# Nanobody substitutions against a DUF6894 family protein

The target is a DUF6894 family protein from an unclassified Bradyrhizobium.

Target sequence, possibly a single domain: MPRYVFRIRQGTYSSDVHVDLADHDAAWHEGAKVCSDLIRDVVEDLKDSPEWRLEVSDEADEPLYLFRLTAETFKKE

Starting nanobody, numbered sequentially: QVQLQESGGGLVQPGGSLRLSCAASGSDLERMAHGWYRQPPGKQREWVATIILPSIKMYADSVKGRFAISRDNAKNTVYLQMNDLKPEDTAVYYCNASRSDNQSWGQGTQVTVSS

This is the structural model for those sequences.
């Protein structure tokens, strides 16, 4: 089963997760699922670190997908 | 650095359950992804489950619906609840913690599913 690397970054959070998925389409769908689950966990962190990124690469470190979630406030500081 | 120690492995009959524990110590544990991998006899190490941040859980297709990963931040411990165990689940199970290119591994705990 092919191995993929999910690189997750937000502010000081940085992790490389190695997962085994059937193919590139499965990697796309798993990446999308991670993004969907993230909203509840990261909503407060997005105020301070306004971008969350998931980069998906194959085992040869060839980049396949980038998922990005951003939030901005329109307050004067 | 991060140190990991697995426990809870053993011999179990098909259909049984085990709970693996991974005690973690070190710095920045909350900023790491934690996971379980396994190496079946004569095969390559394969991914089982990962927990990212406080609540994002990912599972290999072969264990979905049977295994559950969880984390107790107060105890710095990651768990793998394994239900409805099958002979193909027989493997050495390894705990993993990762941040960027840095990965830490436990020594492994043997799980054997046999009648």
């Amino acid at each position: 089963m092919p191995r993929y690397v999910f690189r997750i970054r937000q502010g000081t959070y940085s992790s490389d997760v190695h997962v085994d998925l059937a193919d590139h389409d499965a990697a796309w769908h798993e990446g999308a699922k991670v993004c969907s689950d993230l909203i509840r966990d990261v909503v407060e962190d997005l105020k301070d670190s306004p971008e969350w990124r998931l980069e998906v690469s194959d085992e040869a470190d060839e980049p396949l997908y980038l998922f990005r979630l951003t939030a901005e406030t329109f307050k004067k500081e | 650095q991060v140190q990991l120690q697995e426990s809870g492995g053993g011999l179990v009959q098909p259909g049984g359950s085990l709970r693996l524990s991974c005690a973690a110590s070190g710095s920045d544990l909350e900023r790491m992804a934690h996971g379980w991998y396994r190496q079946p006899p004569g095969k390559q190490r394969e991914w089982v489950a990962t927990i990212i941040l406080p609540s994002i859980k990912m599972y290999a297709d072969s264990v979905k619906g049977r295994f559950a990963i969880s984390r107790d931040n107060a105890k710095n411990t990651v768990y793998l609840q394994m239900n409805d165990l099958k002979p193909e689940d027989t493997a050495v199970y390894y705990c993993n913690a990762s941040r960027s290119d840095n990965q830490s591994w436990g020594q492994g705990t043997q799980v054997t599913v046999s009648s």

Every structure and outcome here comes from computational prediction, with nothing measured in an assay.

## CDR3 and the target's strand

Carrying L53→V and S98→H, the binder is predicted to interact far more weakly than the starting design, our baseline. Originally, L53 in CDR2 rests against target Y13, and S98 in CDR3 hydrogen-bonds to the backbone of target D16. The variant has no reliable pose, so contacts cannot show which substitution is responsible.

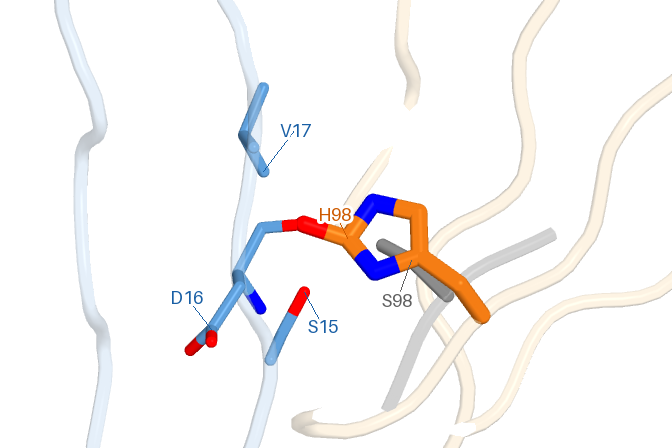
S98→H beside target S15, D16 and V17, with the old side chain gray, the new one orange and target residues blue. The close-ups each come from a single predicted structure, whose polar contacts are dashed; the description keeps to bonds found in a majority of the models.

In a word, the prediction for S100→D with Q103→D is worse. In CDR3, D100 keeps a hydrogen bond to target S14 but loses serine's backbone pairing with it, and D103 gives up glutamine's bond to target H18. Binder D101 already lies near target D16, so more negative charge may be unwelcome.

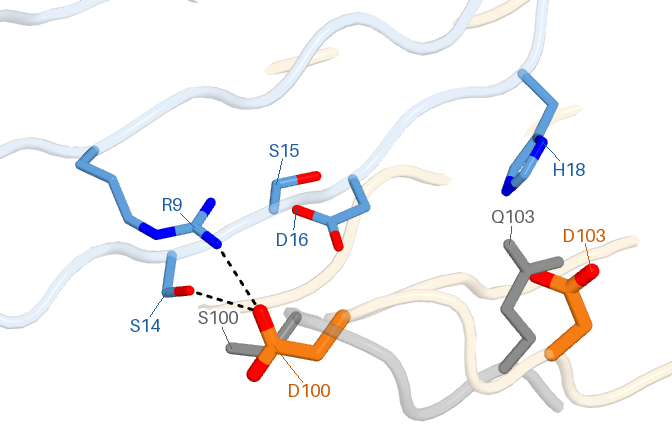
S100→D and Q103→D with target R9, S14, D16 and H18.

If we introduce S55→H and S98→Y, we expect looser binding. H55 in CDR2 retains the hydrogen bonds to target D41 and adds packing on target R40 and D41. Y98 still bonds to the target D16 backbone and lies against target D16 and V17. However, the side-chain bonds from binder S100 to target S14 and binder Q103 to target H18 disappear, suggesting that the added packing comes at the rest of CDR3's expense.

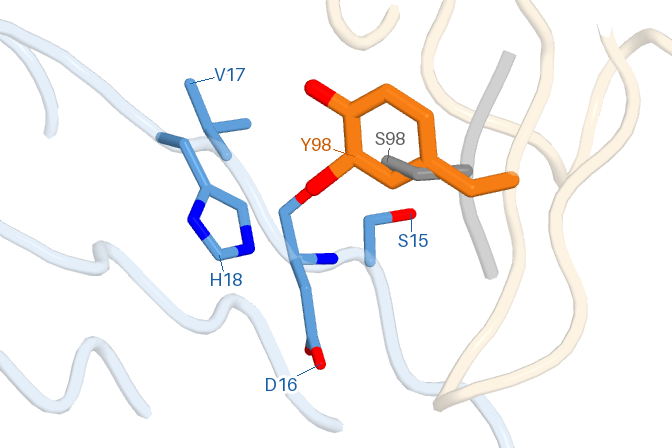
S98→Y with target S15, D16, V17 and H18.

## CDR1 and CDR2, from strand to helix

The predicted consequence of A33→Y and T50→Y is greatly weakened binding. In the baseline, A33 in CDR1 grazes target Y13, S15 and V17, while T50 in CDR2 sits against that same valine. No dependable pose emerges for the variant; two aromatic rings may be too much for this space.

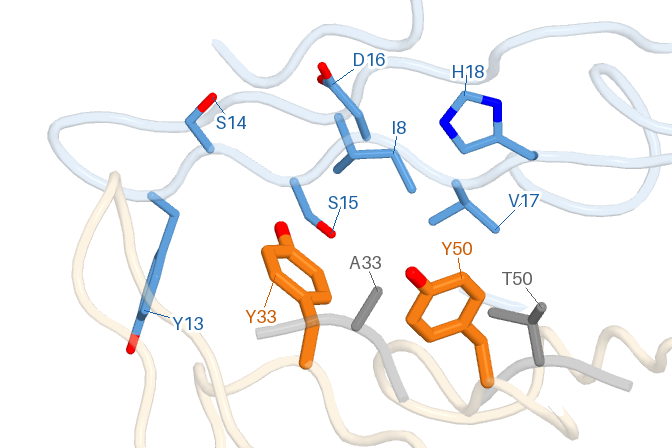
A33→Y and T50→Y with target I8, Y13, S15 and V17.

With I52→V and L53→I, modelled target engagement is reduced. The shorter V52 keeps target I8 but trades target V17 for packing and a backbone bond at target Y13. I53 only brushes Y13, where leucine packed, perhaps because branching near the backbone suits this spot poorly. The binder also loses hydrogen bonds to target R3, S14 and H18.

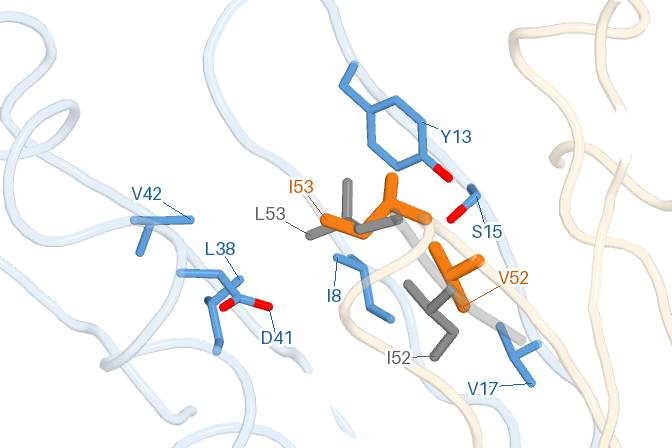
I52→V and L53→I with target I8, Y13, V17 and L38.

The binder is altered by A33→G, I56→N and R99→S, and its predicted grip tightens. G33 stays in light contact with the target strand, and S99 in CDR3 settles against target S14, which arginine only skimmed. Binder R31 gains packing on target T12 and backbone pairing with S14. N56 in CDR2 keeps only L38 of isoleucine's helix partners, target V34, D37 and L38. Smaller residues at 33 and 99 may let the loops approach the strand, though no substitution is isolated. All three enter the baseline.

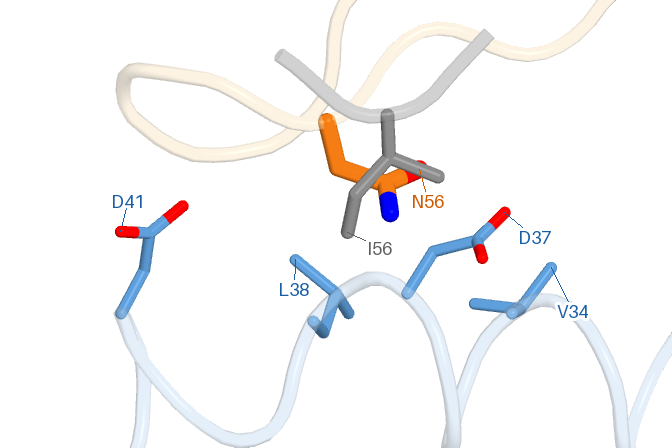
I56→N with target V34, D37, L38 and D41.

Carrying I52→V and S98→H, the binder forms a much weaker predicted interaction than this baseline. I52 had packed against target I8, and S98 had bonded to the target D16 backbone; the variant cannot be placed with confidence. Both designs containing H98 behave this way, whereas V52 earlier allowed a pose, which casts suspicion on the histidine.

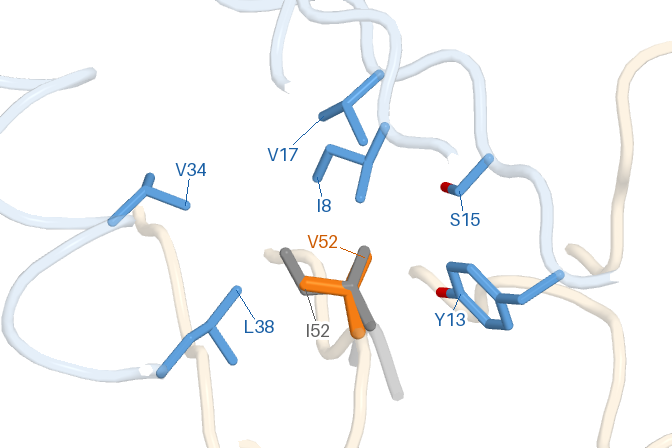
I52→V with target I8, Y13, V17 and L38.

The computed verdict on R31→S with I52→F is far worse. S31 in CDR1 loses arginine's packing on target T12 and its backbone pairing with target S14. F52 keeps target I8 and reaches target S15, but framework W47 loses its backbone bond to target D20. The ring may shift how the binder sits, though its effect is entangled with the CDR1 loss.

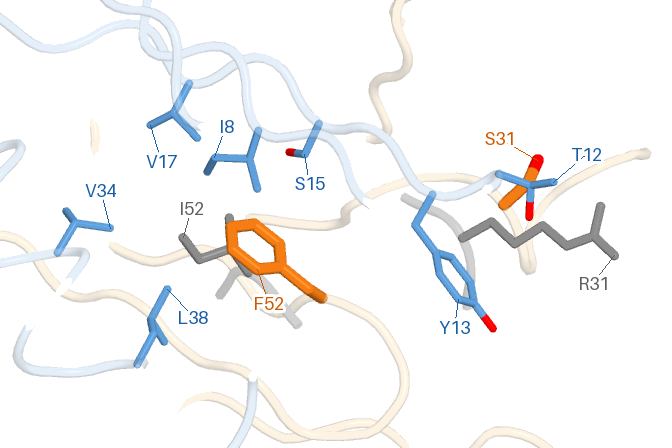
I52→F and R31→S with target I8, T12, Y13 and S15.

If we introduce L53→M and N56→V, the prediction is tighter binding. M53 preserves leucine's backbone bond to target Y13 and its packing on target Y13 and L38, while extending to target W52. V56 keeps L38 and recovers target D37. A long, flexible side chain plausibly suits the aromatic residues around 53, and a compact nonpolar one suits the helix face. Both are carried forward.

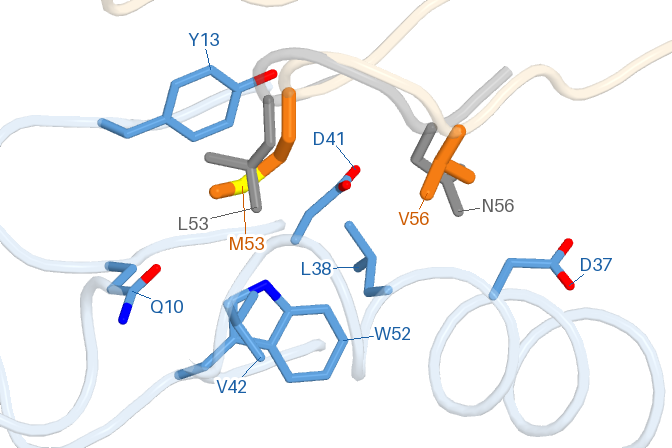
L53→M and N56→V with target Y13, D37, L38 and W52.

## Around target residues 12 to 17

The expected consequence of G33→R and S98→D is sharply weakened binding. Glycine had lain lightly along target Y13 to S15, and serine had bonded to the target D16 backbone. With no credible pose, explanations are tentative: arginine may crowd the strand, and aspartate may be repelled by D16.

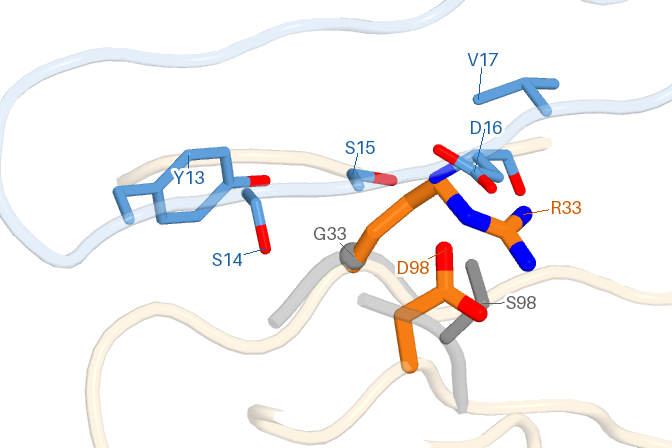
G33→R and S98→D, overlaid on the baseline pose, with target Y13 through V17.

Under R31→W, G33→L and S55→H, predicted engagement falls far below the baseline. W31 packs on target Y13 but gives up target T12 and the backbone pairing with target S14. L33 presses against target S15 and V17, and H55 keeps a bond to target D41 while packing on it. Binder M53 loses its backbone bond to Y13. Bulk in CDR1 may be holding the two backbones apart.

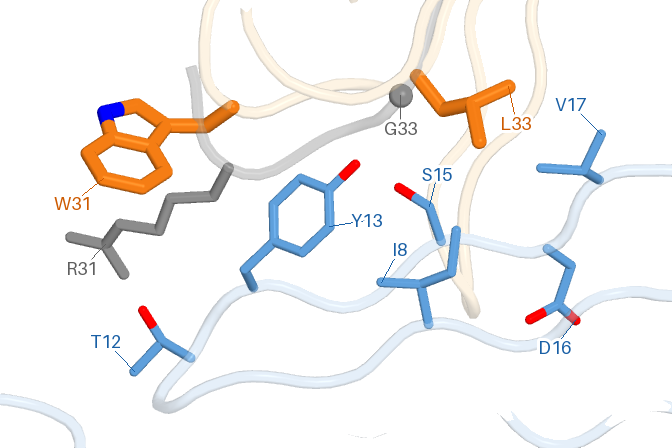
R31→W and G33→L with target T12, Y13, S15 and V17.

The binder is altered by P54→K and S99→P, and its modelled grip becomes firmer. K54 in CDR2 packs against target D41 as proline did; its positive charge may complement that acid, although no salt bridge appears. P99 touches target S14 more lightly than serine, and binder S98 loses its side-chain bond to target D16. Meanwhile, binder G33 gains a backbone bond to target S15, and binder V56 reaches target V34. Proline may help by shaping CDR3. The pair joins the baseline.

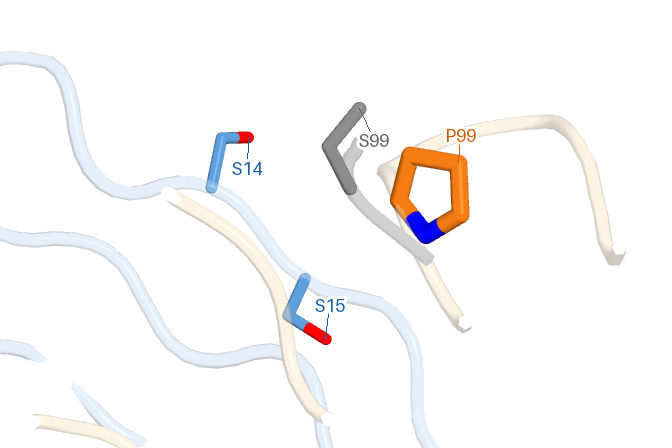
S99→P with target S14 and S15.

Carrying E30→Y and P99→N, the binder is predicted to interact more weakly than the baseline. Its CDR1 position 30 only grazes target Y13 with either side chain. N99 packs on target S14, and binder S98 regains its side-chain bond to target D16, but loses backbone bonds to target S15 and D16. That exchange fits the idea that proline holds CDR3 in register with the strand.

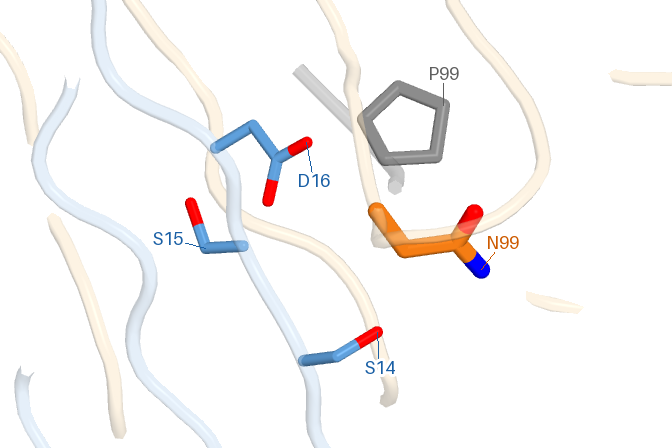
P99→N with target S14, S15 and D16.

## Position 100 and the flanking contacts

In brief, M58→V with S100→L is predicted to be much worse. M58 in CDR2 spans target F6, E30 and V34, whereas the shorter valine just brushes E30. L100 makes no lasting contact, forfeiting serine's hydrogen bonds to target R9 and S14. The backbone bonds from binder M32 and G33 to target Y13 and S15 also go. Lost nonpolar reach and lost polar anchoring could both contribute.

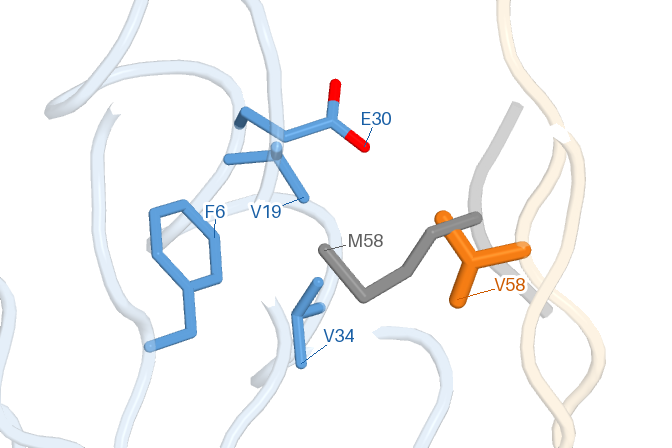
M58→V with target F6, V19, E30 and V34.

If we introduce R31→K, S98→K and S100→D, predicted binding loosens. K31 keeps the backbone pairing with target S14 but loses target T12. K98 abandons serine's contacts with target S15 to V17. D100 leaves target R9 and S14 for a salt bridge with target R7 and a bond to target H18, close to the like-charged target D16. CDR3 appears displaced, and the salt bridge does not seem to compensate.

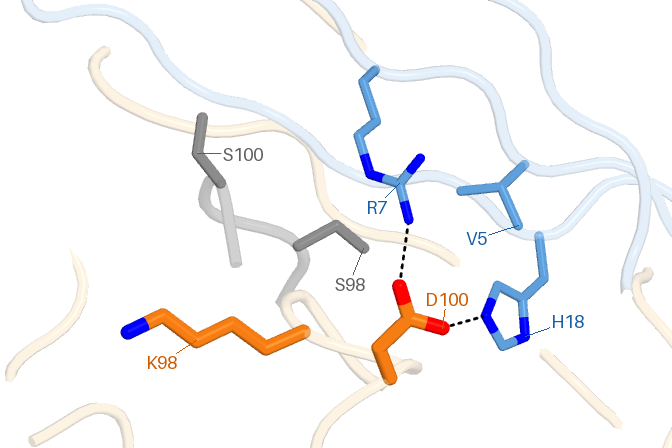
S100→D and S98→K, with the baseline binder overlaid on the variant's pose, beside target V5, R7 and H18.

The computed consequence of R31→I, S55→G and S100→T is weakened binding. I31 retains packing on target T12 and pairing with target S14, but cannot supply arginine's hydrogen bond to T12. G55 loses both bonds to target D41. T100 makes no stable contact despite keeping a hydroxyl, perhaps because its branching disturbs the loop.

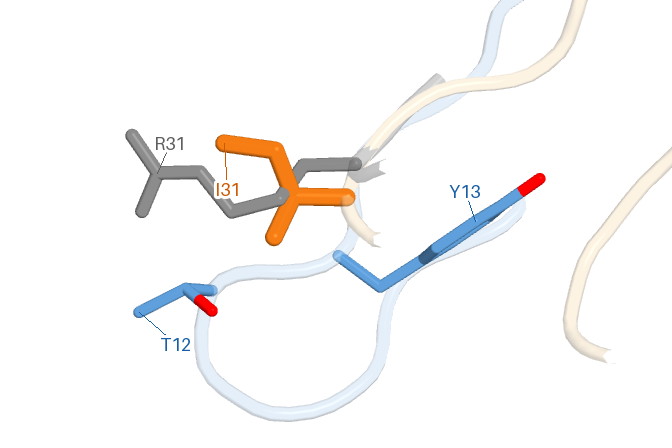
R31→I with target T12 and Y13.

With R31→F, T50→S and S100→R, predicted engagement is comparable to the baseline, which stays unchanged. F31 only skims target T12 to S14, and S50 has little of threonine's contact with target V17. R100 packs against target R9 despite their shared charge and preserves both the side-chain bond and backbone pairing with target S14. It is the only replacement at 100 to keep that pairing, which may help offset the other losses.

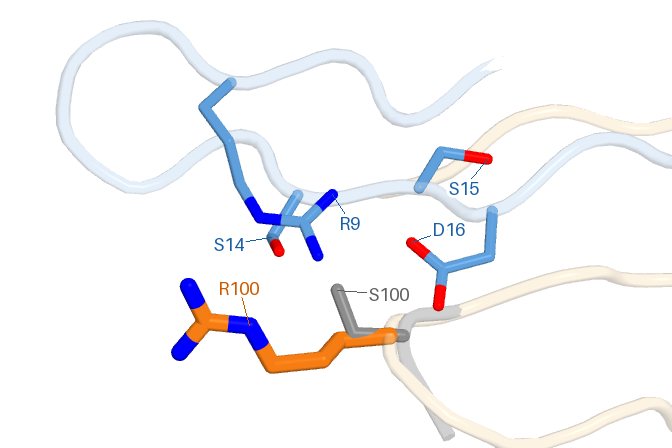
S100→R with target R9, S14, S15 and D16.

## What the predictions favor

The best design carries A33→G, L53→M, P54→K, I56→V and R99→P. Its interface is modelled with confidence, and its predicted binding is far stronger than that of the start.

Final sequence: QVQLQESGGGLVQPGGSLRLSCAASGSDLERMGHGWYRQPPGKQREWVATIIMKSVKMYADSVKGRFAISRDNAKNTVYLQMNDLKPEDTAVYYCNASPSDNQSWGQGTQVTVSS

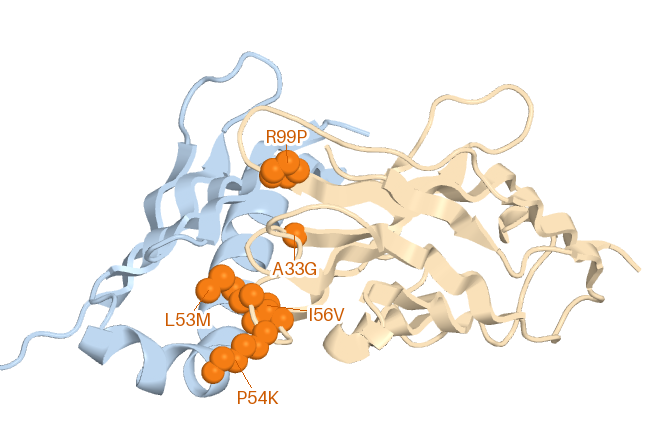
The final complex, with the target pale blue, the binder pale orange and side chains that differ from the start as orange spheres.

The predictions favor close backbone contact along target Y13 to D16, supported by binder G33, S98, P99 and S100. Arginine at 100 appears tolerable when the pairing with target S14 survives. Binder R31 adds contacts with target T12 and S14, although one design does comparably without it.

In CDR2, they favor nonpolar residues of suitable reach: I52 against target I8, M53 against target Y13 and W52, V56 on the helix, and M58 across target F6 and V34. Target D41 is met by binder K54 and the small hydrogen-bonding S55. Framework Y37, R45 and W47, never varied, bond to target H18, R3 and D20, respectively.

The predictions disfavor designs with bulk at binder position 33, replacements for S98, added acids in CDR3, or a shortened side chain at 58. Because substitutions always come in groups, these preferences are inferences, but extra packing repeatedly fails to make up for lost hydrogen bonds along the target's strand.